Scientist: The target is a universal stress protein from Lactobacillaceae, or possibly one domain of it.

Its sequence is: MINTIVVATDGSEAAMRAVEYSTQLAKKFNAKIEIVSVIQYSTVAYHDGSQIFYASMTDSLTKLASDNLSKAASVVEPAGVPFDTHIFKGDARFVLVNEVIENYNPDLIVMGKTGTTVLTRMFIGSTARYVSERADTNVLLVK

The starting minibinder, 63 residues long, is: EDYEGISLIERIDEDGDLIVFVRNDSDEPAEFEAPDGEWTVAPNAEAILVLFGADAEFRPKPR

The two are predicted to dock like this:
Amino acid sequence: MINTIVVATDGSEAAMRAVEYSTQLAKKFNAKIEIVSVIQYSTVAYHDGSQIFYASMTDSLTKLASDNLSKAASVVEPAGVPFDTHIFKGDARFVLVNEVIENYNPDLIVMGKTGTTVLTRMFIGSTARYVSERADTNVLLVK
Amino acid sequence: EDYEGISLIERIDEDGDLIVFVRNDSDEPAEFEAPDGEWTVAPNAEAILVLFGADAEFRPKPR
Repeated sequence: MINTIVVATDGSEAAMRAVEYSTQLAKKFNAKIEIVSVIQYSTVAYHDGSQIFYASMTDSLTKLASDNLSKAASVVEPAGVPFDTHIFKGDARFVLVNEVIENYNPDLIVMGKTGTTVLTRMFIGSTARYVSERADTNVLLVK
Repeated sequence: EDYEGISLIERIDEDGDLIVFVRNDSDEPAEFEAPDGEWTVAPNAEAILVLFGADAEFRPKPR
């Protein structure tokens, strides 16, 4: 039984196909979709006598993630499937395998097989590979 | 060798879609190729794989 689906999106075409596939699954099983976008952000701090690192997260990265989530929501909303959107900060590989699973306890994680930096459907993205190999949940990589 | 501990039950539902019930009784992830993507069933887990419409003619097998 599929009750909760996490779909990760980075704005790529493969990610949008993953959103479409998740919508069909959710309709069939009356499941909820948690749409997740992860933005890279690093936190560094100065302390006495050494270089201070500080968080660098631009409004542009946040706006991009929000736009990606809005596009995904526009696909899911007409289907009448319950869903929410979420922005996470950090390394997508670790966020999807740890924090996302802890927060939503999904029955399935769905994502594009390729990301924004991979130009062909023949390759698998590094995030997709890591998640499929390391997540303690079932994974669907959409091409 | 990686297909030991894998059980599959297939049926066509009322919409004409292929529903595949998978049980992975192994300690390794099980990978299944399908027309629209790749499914990974976690170690010691159960999954429901779905192939919609025309893809329901395809019968996934573990790698």

Where is the site?

Colleague: It spans a target helix carrying Y21, L25, K28 and F29, a strand from V139 to V142, and nearby loops. Every structure and binding outcome here comes from computation, not experiment.

Scientist: The first design makes the binder edits D15->Q and V50->L. Loop residue D15 forms a salt bridge with target K28. V50, on strand 5, lies against target L25, K28 and F29, its backbone hydrogen-bonded to Y21. What happens?

Colleague: Predicted binding is greatly reduced, and no reliable pose emerges. The lost charge, the larger leucine or both could be responsible.

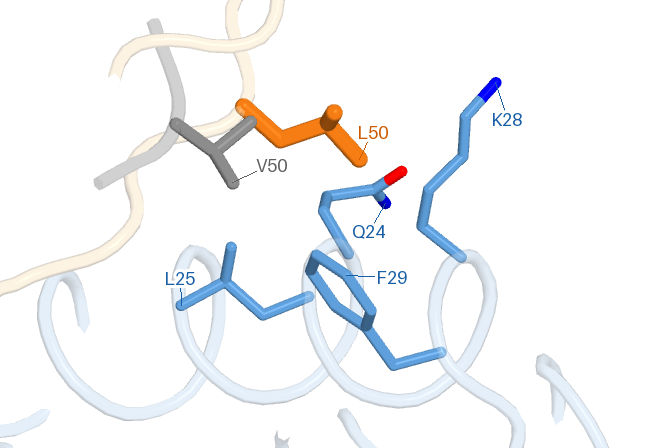
Binder edit V50->L, with the old side chain gray, the new one orange, and target Q24, L25, K28 and F29 blue. Each close-up shows one of several predicted models, with close polar atoms joined by dashes; the text follows the consensus of the predictions, so the two can differ.

Scientist: And D13->L with W39->L? Binder D13, on strand 1, also pairs with target K28, while W39, on strand 4, rests on target L108 and L140.

Colleague: The pair is predicted to destabilize the complex severely, leaving the binder's placement uncertain. It removes both a charge and a broad hydrophobic ring, and either may matter.

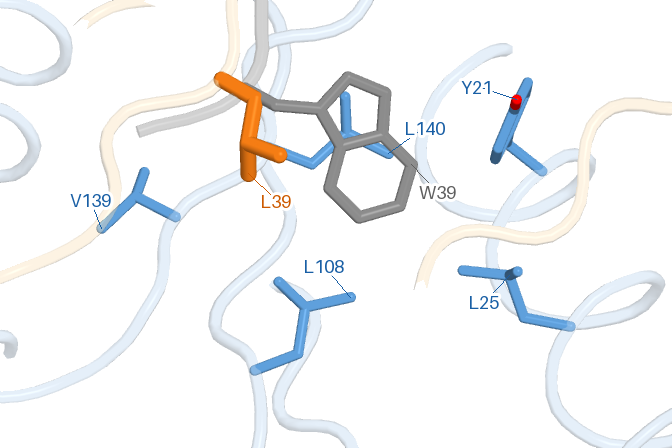
W39->L, overlaid on the earlier pose, near target Y21, L25, L108 and L140.

Scientist: What about F52->A alone? This binder loop residue contacts target Y21, Q24, L25 and K28.

Colleague: Predicted binding is sharply reduced, with no dependable pose. Alanine's methyl group probably cannot cover the helix surface that the ring spans.

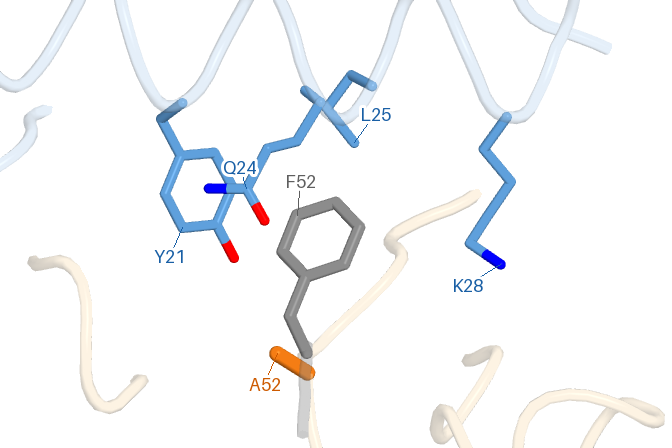
F52->A, overlaid on the earlier pose, beside target Y21, Q24, L25 and K28.

Scientist: Next come A34->L on binder strand 3 and V41->E on strand 4. The old residues only graze target K143 and N138, respectively.

Colleague: Predicted binding is greatly reduced, and the docking is unresolved. Such faint contacts don't explain it, though added bulk or charge might disturb the binder's own fold.

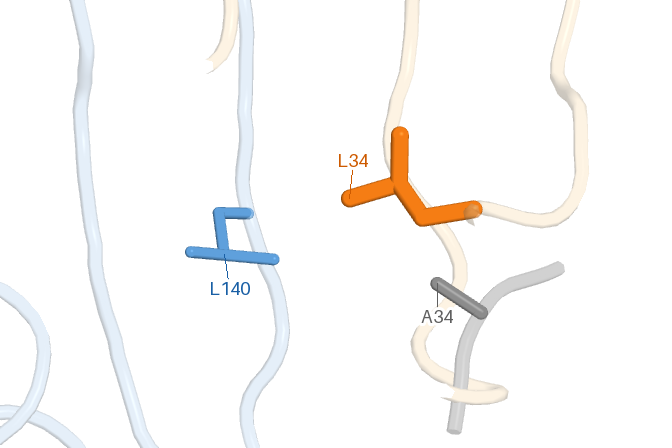
A34->L, overlaid on the earlier pose, near target L140.

Scientist: How about A42->Y with A47->Q? Binder loop residue A42 touches target T137 and hydrogen-bonds through its backbone to N138, which binder A47 brushes from strand 5.

Colleague: Together they are predicted to destabilize the complex strongly, and no trustworthy arrangement appears. Perhaps one or both positions lack room for a large side chain.

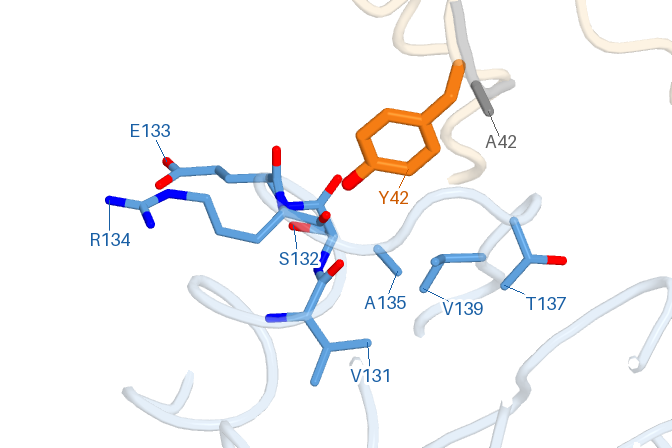
A42->Y, overlaid on the earlier pose, near target S132, T137 and V139.

Scientist: Take V50->I by itself, where the binder's valine meets target Y21, L25, K28 and F29.

Colleague: Predicted binding is reduced by a wide margin. Isoleucine keeps the same partners, but the pose shifts, suggesting that even one extra carbon is hard to fit against this helix.

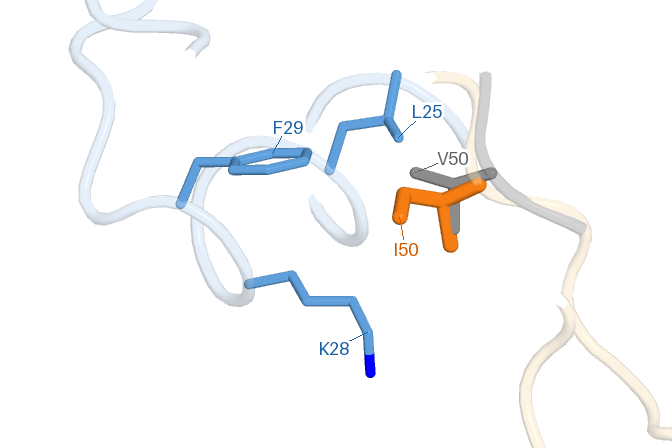
V50->I against target L25, K28 and F29.

Scientist: Still on the starting design, what do D36->N and G37->S do? Binder loop residue D36 touches target Y21 and shares a backbone hydrogen bond with K143. G37, on strand 4, skims target L141, V142 and K143.

Colleague: Predicted binding is improved, and this becomes the running best. N36 keeps the backbone bond, while S37 takes over the contact with Y21. Binder A34 gains a backbone hydrogen bond to target K143, though A42 loses its contact with T137. The turn may sit better on the target, but this design cannot separate the two edits.

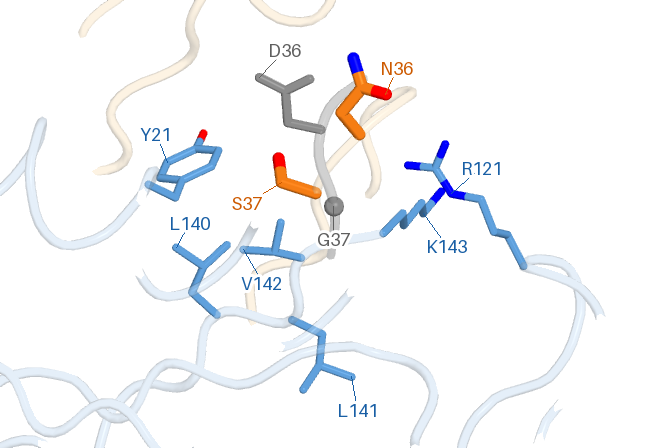
D36->N and G37->S among target Y21, L141, V142 and K143.

Scientist: With both carried forward, what of P35->D? That binder loop proline hardly reaches target K143.

Colleague: Predicted binding is essentially unchanged, so proline stays. Aspartate also makes only glancing contact, apparently too little to exploit the lysine's charge, and binder S37 loses touch with target Y21.

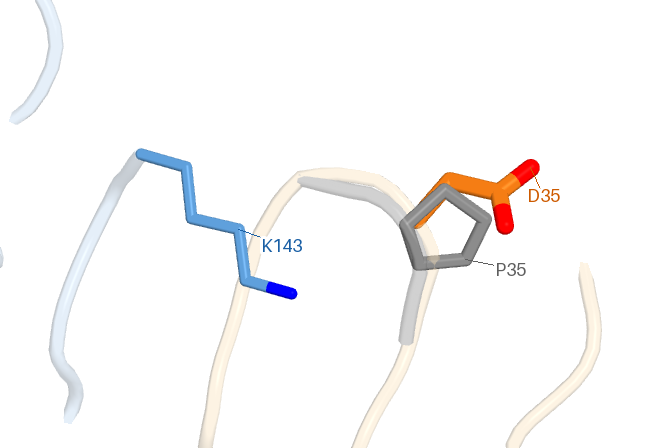
P35->D near target K143.

Scientist: Then E33->Y with A47->N? Binder E33, on strand 3, forms a salt bridge with target K143, and A47 brushes target N138.

Colleague: This design is predicted to destabilize the complex greatly. N47 lies against N138 and hydrogen-bonds to it, but Y33 finds no lasting partner. Losing the salt bridge plausibly outweighs the new bond, although N47 could carry its own cost.

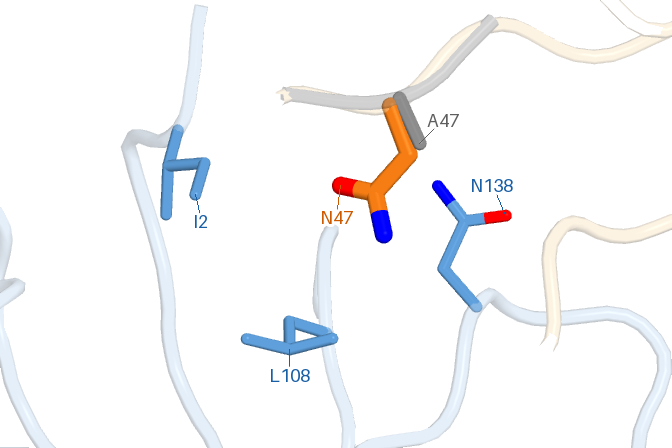
A47->N near target I2, L108 and N138.

Scientist: What does D17->L do? On binder strand 2, the aspartate lies against target K28 and pairs with its charge.

Colleague: Predicted binding is sharply reduced. Leucine scarcely meets K28, and binder E14 replaces D13 as a salt-bridge partner for that lysine. Binder S37 and W39 also lose contact with target Y21 and L25, respectively. The negative charge likely helps hold the binder in position along the helix.

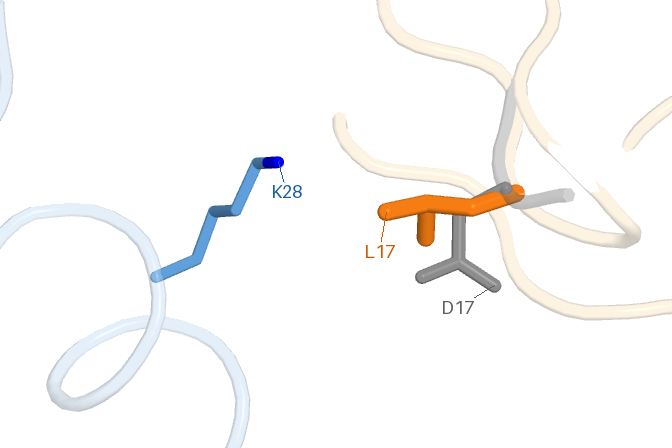
D17->L beside target K28.

Scientist: Now two binder loop edits, N36->D and P60->Y. N36 has its backbone bond to target K143, while P60 has no consistent target contact.

Colleague: They leave predicted binding about the same, and neither is kept. D36 retains the bond, and Y60 stays unengaged. Tolerating the return of aspartate hints that G37->S matters more in the earlier gain, provided Y60 isn't masking a loss.

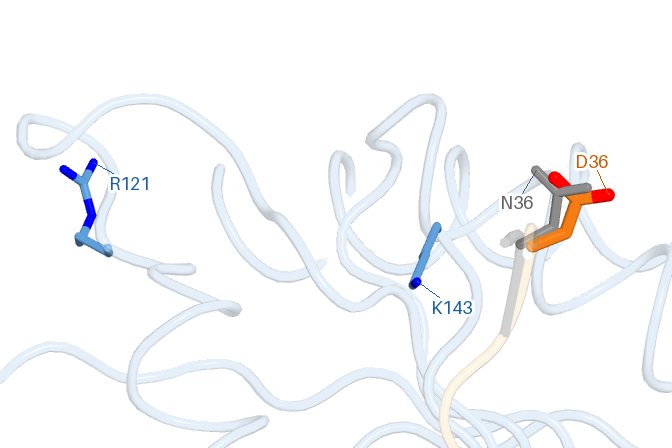
N36->D near target R121 and K143.

Scientist: And T40->V? This residue on binder strand 4 pairs backbone to backbone with target V139.

Colleague: The edit is predicted to stabilize the complex, and it joins the running best. The backbone bond persists, and binder E38 now rests against target L141. Valine keeps threonine's strand-friendly branched shape but swaps a hydroxyl for a methyl, which may suit the nonpolar target strand better.

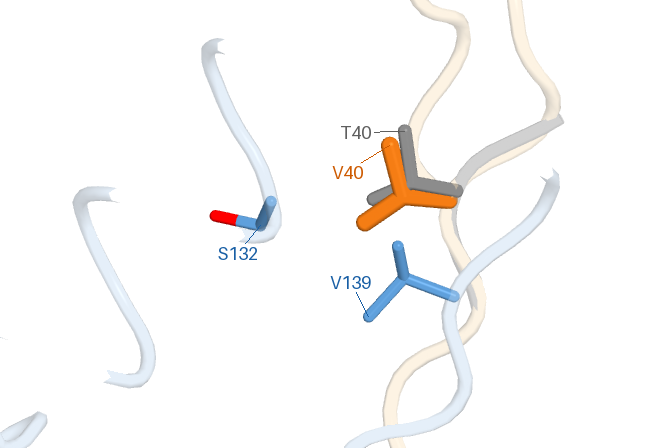
T40->V beside target S132 and V139.

Scientist: From there, consider W39->V with V50->M. Binder W39 now touches target Y21, L25, L108 and L140, and V50 still meets the target helix.

Colleague: Predicted binding is greatly reduced, without a credible pose. Valine may leave a gap and methionine may crowd the helix, but their effects cannot be separated.

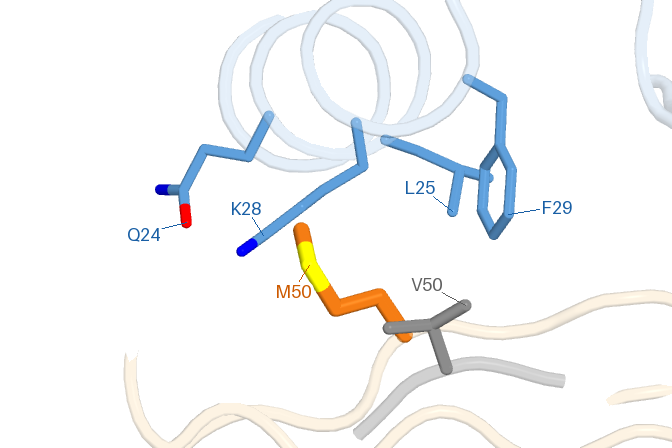
V50->M near target Q24, L25, K28 and F29.

Scientist: What about E38->I, on binder strand 4? The glutamate forms a salt bridge with target K113, and both touches L141 and pairs with its backbone.

Colleague: Predicted binding is reduced. Isoleucine keeps the backbone bond and lies against target K113 and K143. Binder E33 adds packing against K143, while I48 loses target M1. Nonpolar contact with lysines seems a poor substitute for a charge pair.

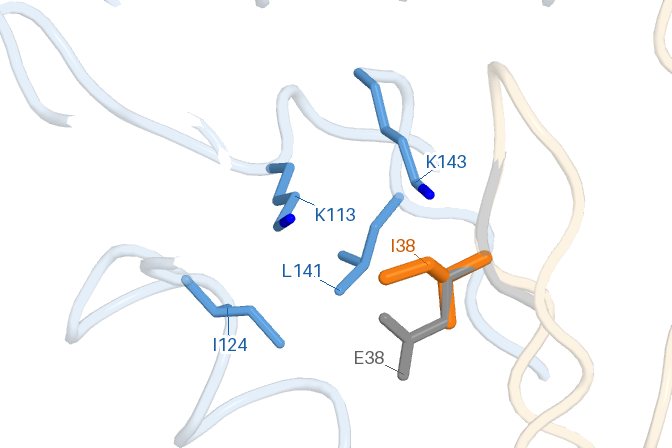
E38->I among target K113, I124, L141 and K143.

Scientist: Suppose E38->I comes with F58->L. Binder E38 has those same partners, and F58, in a binder loop, has no regular one on the target.

Colleague: This too is predicted to destabilize the complex relative to the running best. I38 makes the same contacts as before and L58 makes no stable ones, so the missing salt bridge remains the likely cause.

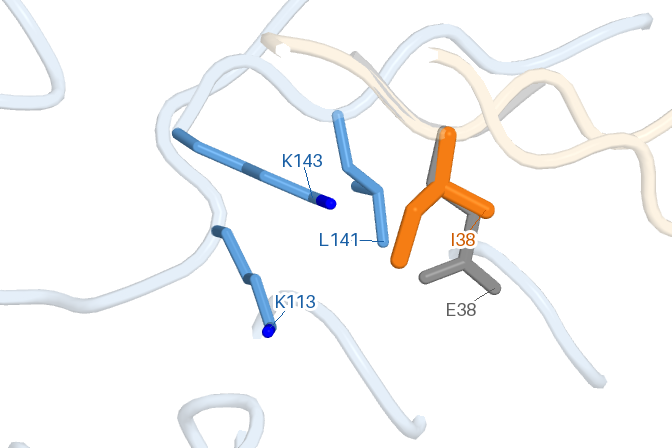
E38->I beside target K113, L141 and K143.

Scientist: And W39->L alone, replacing the binder ring that spans target Y21, L25, L108 and L140?

Colleague: Predicted binding is reduced. Of those partners, leucine keeps only L140. Binder S37 moves from target Y21 to L140, A34 loses its bond to K143, and E38 stops packing against L141. New contacts from binder A47 to target N138 and binder I48 to target I2 apparently don't compensate. Leucine is probably too small to bridge helix and sheet.

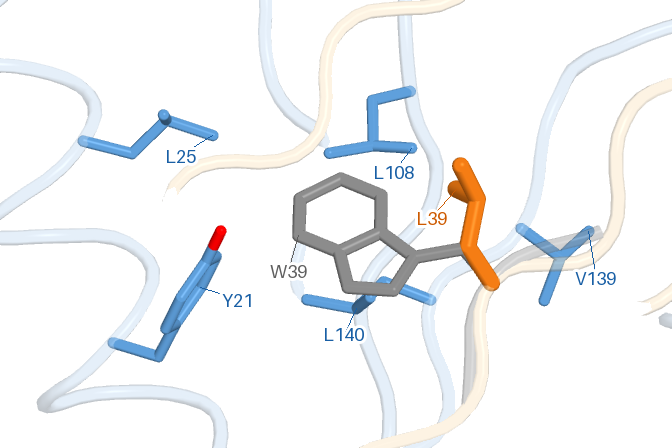
W39->L among target Y21, L25, L108 and L140.

Scientist: Which design is best overall?

Colleague: The one carrying D36->N, G37->S and T40->V, whose predicted binding is greatly improved over the start, with a confidently modelled interface.

Its sequence is: EDYEGISLIERIDEDGDLIVFVRNDSDEPAEFEAPNSEWVVAPNAEAILVLFGADAEFRPKPR

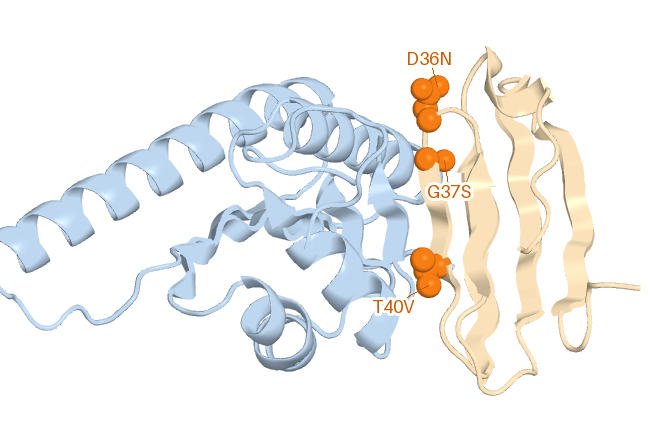
The final complex, with the target pale blue, the binder pale orange and the side chains changed from the start as orange spheres.

Scientist: So what does this target want from a binder?

Colleague: The predictions favor a strand and adjoining turn that pair with the backbone of target V139, L141 and K143, through binder positions 40, 38 and 36. Valine is preferred to threonine at 40, and serine at 37 works with either asparagine or aspartate at 36.

They also favor closely fitted hydrophobic side chains on the binder: tryptophan at 39 to bridge helix and sheet, with compact valine at 50 and phenylalanine at 52 against the helix. Around these, acidic residues should meet the target's lysines, with D17 and its neighbors D13 and D15 at K28, E38 at K113, and E33 at K143.

The models argue against shrinking those aromatics, enlarging V50, or making D17 or E38 hydrophobic. Removing the other acids, or putting larger residues at binder positions 34, 41, 42 and 47, also looks risky, although that evidence comes only from paired edits.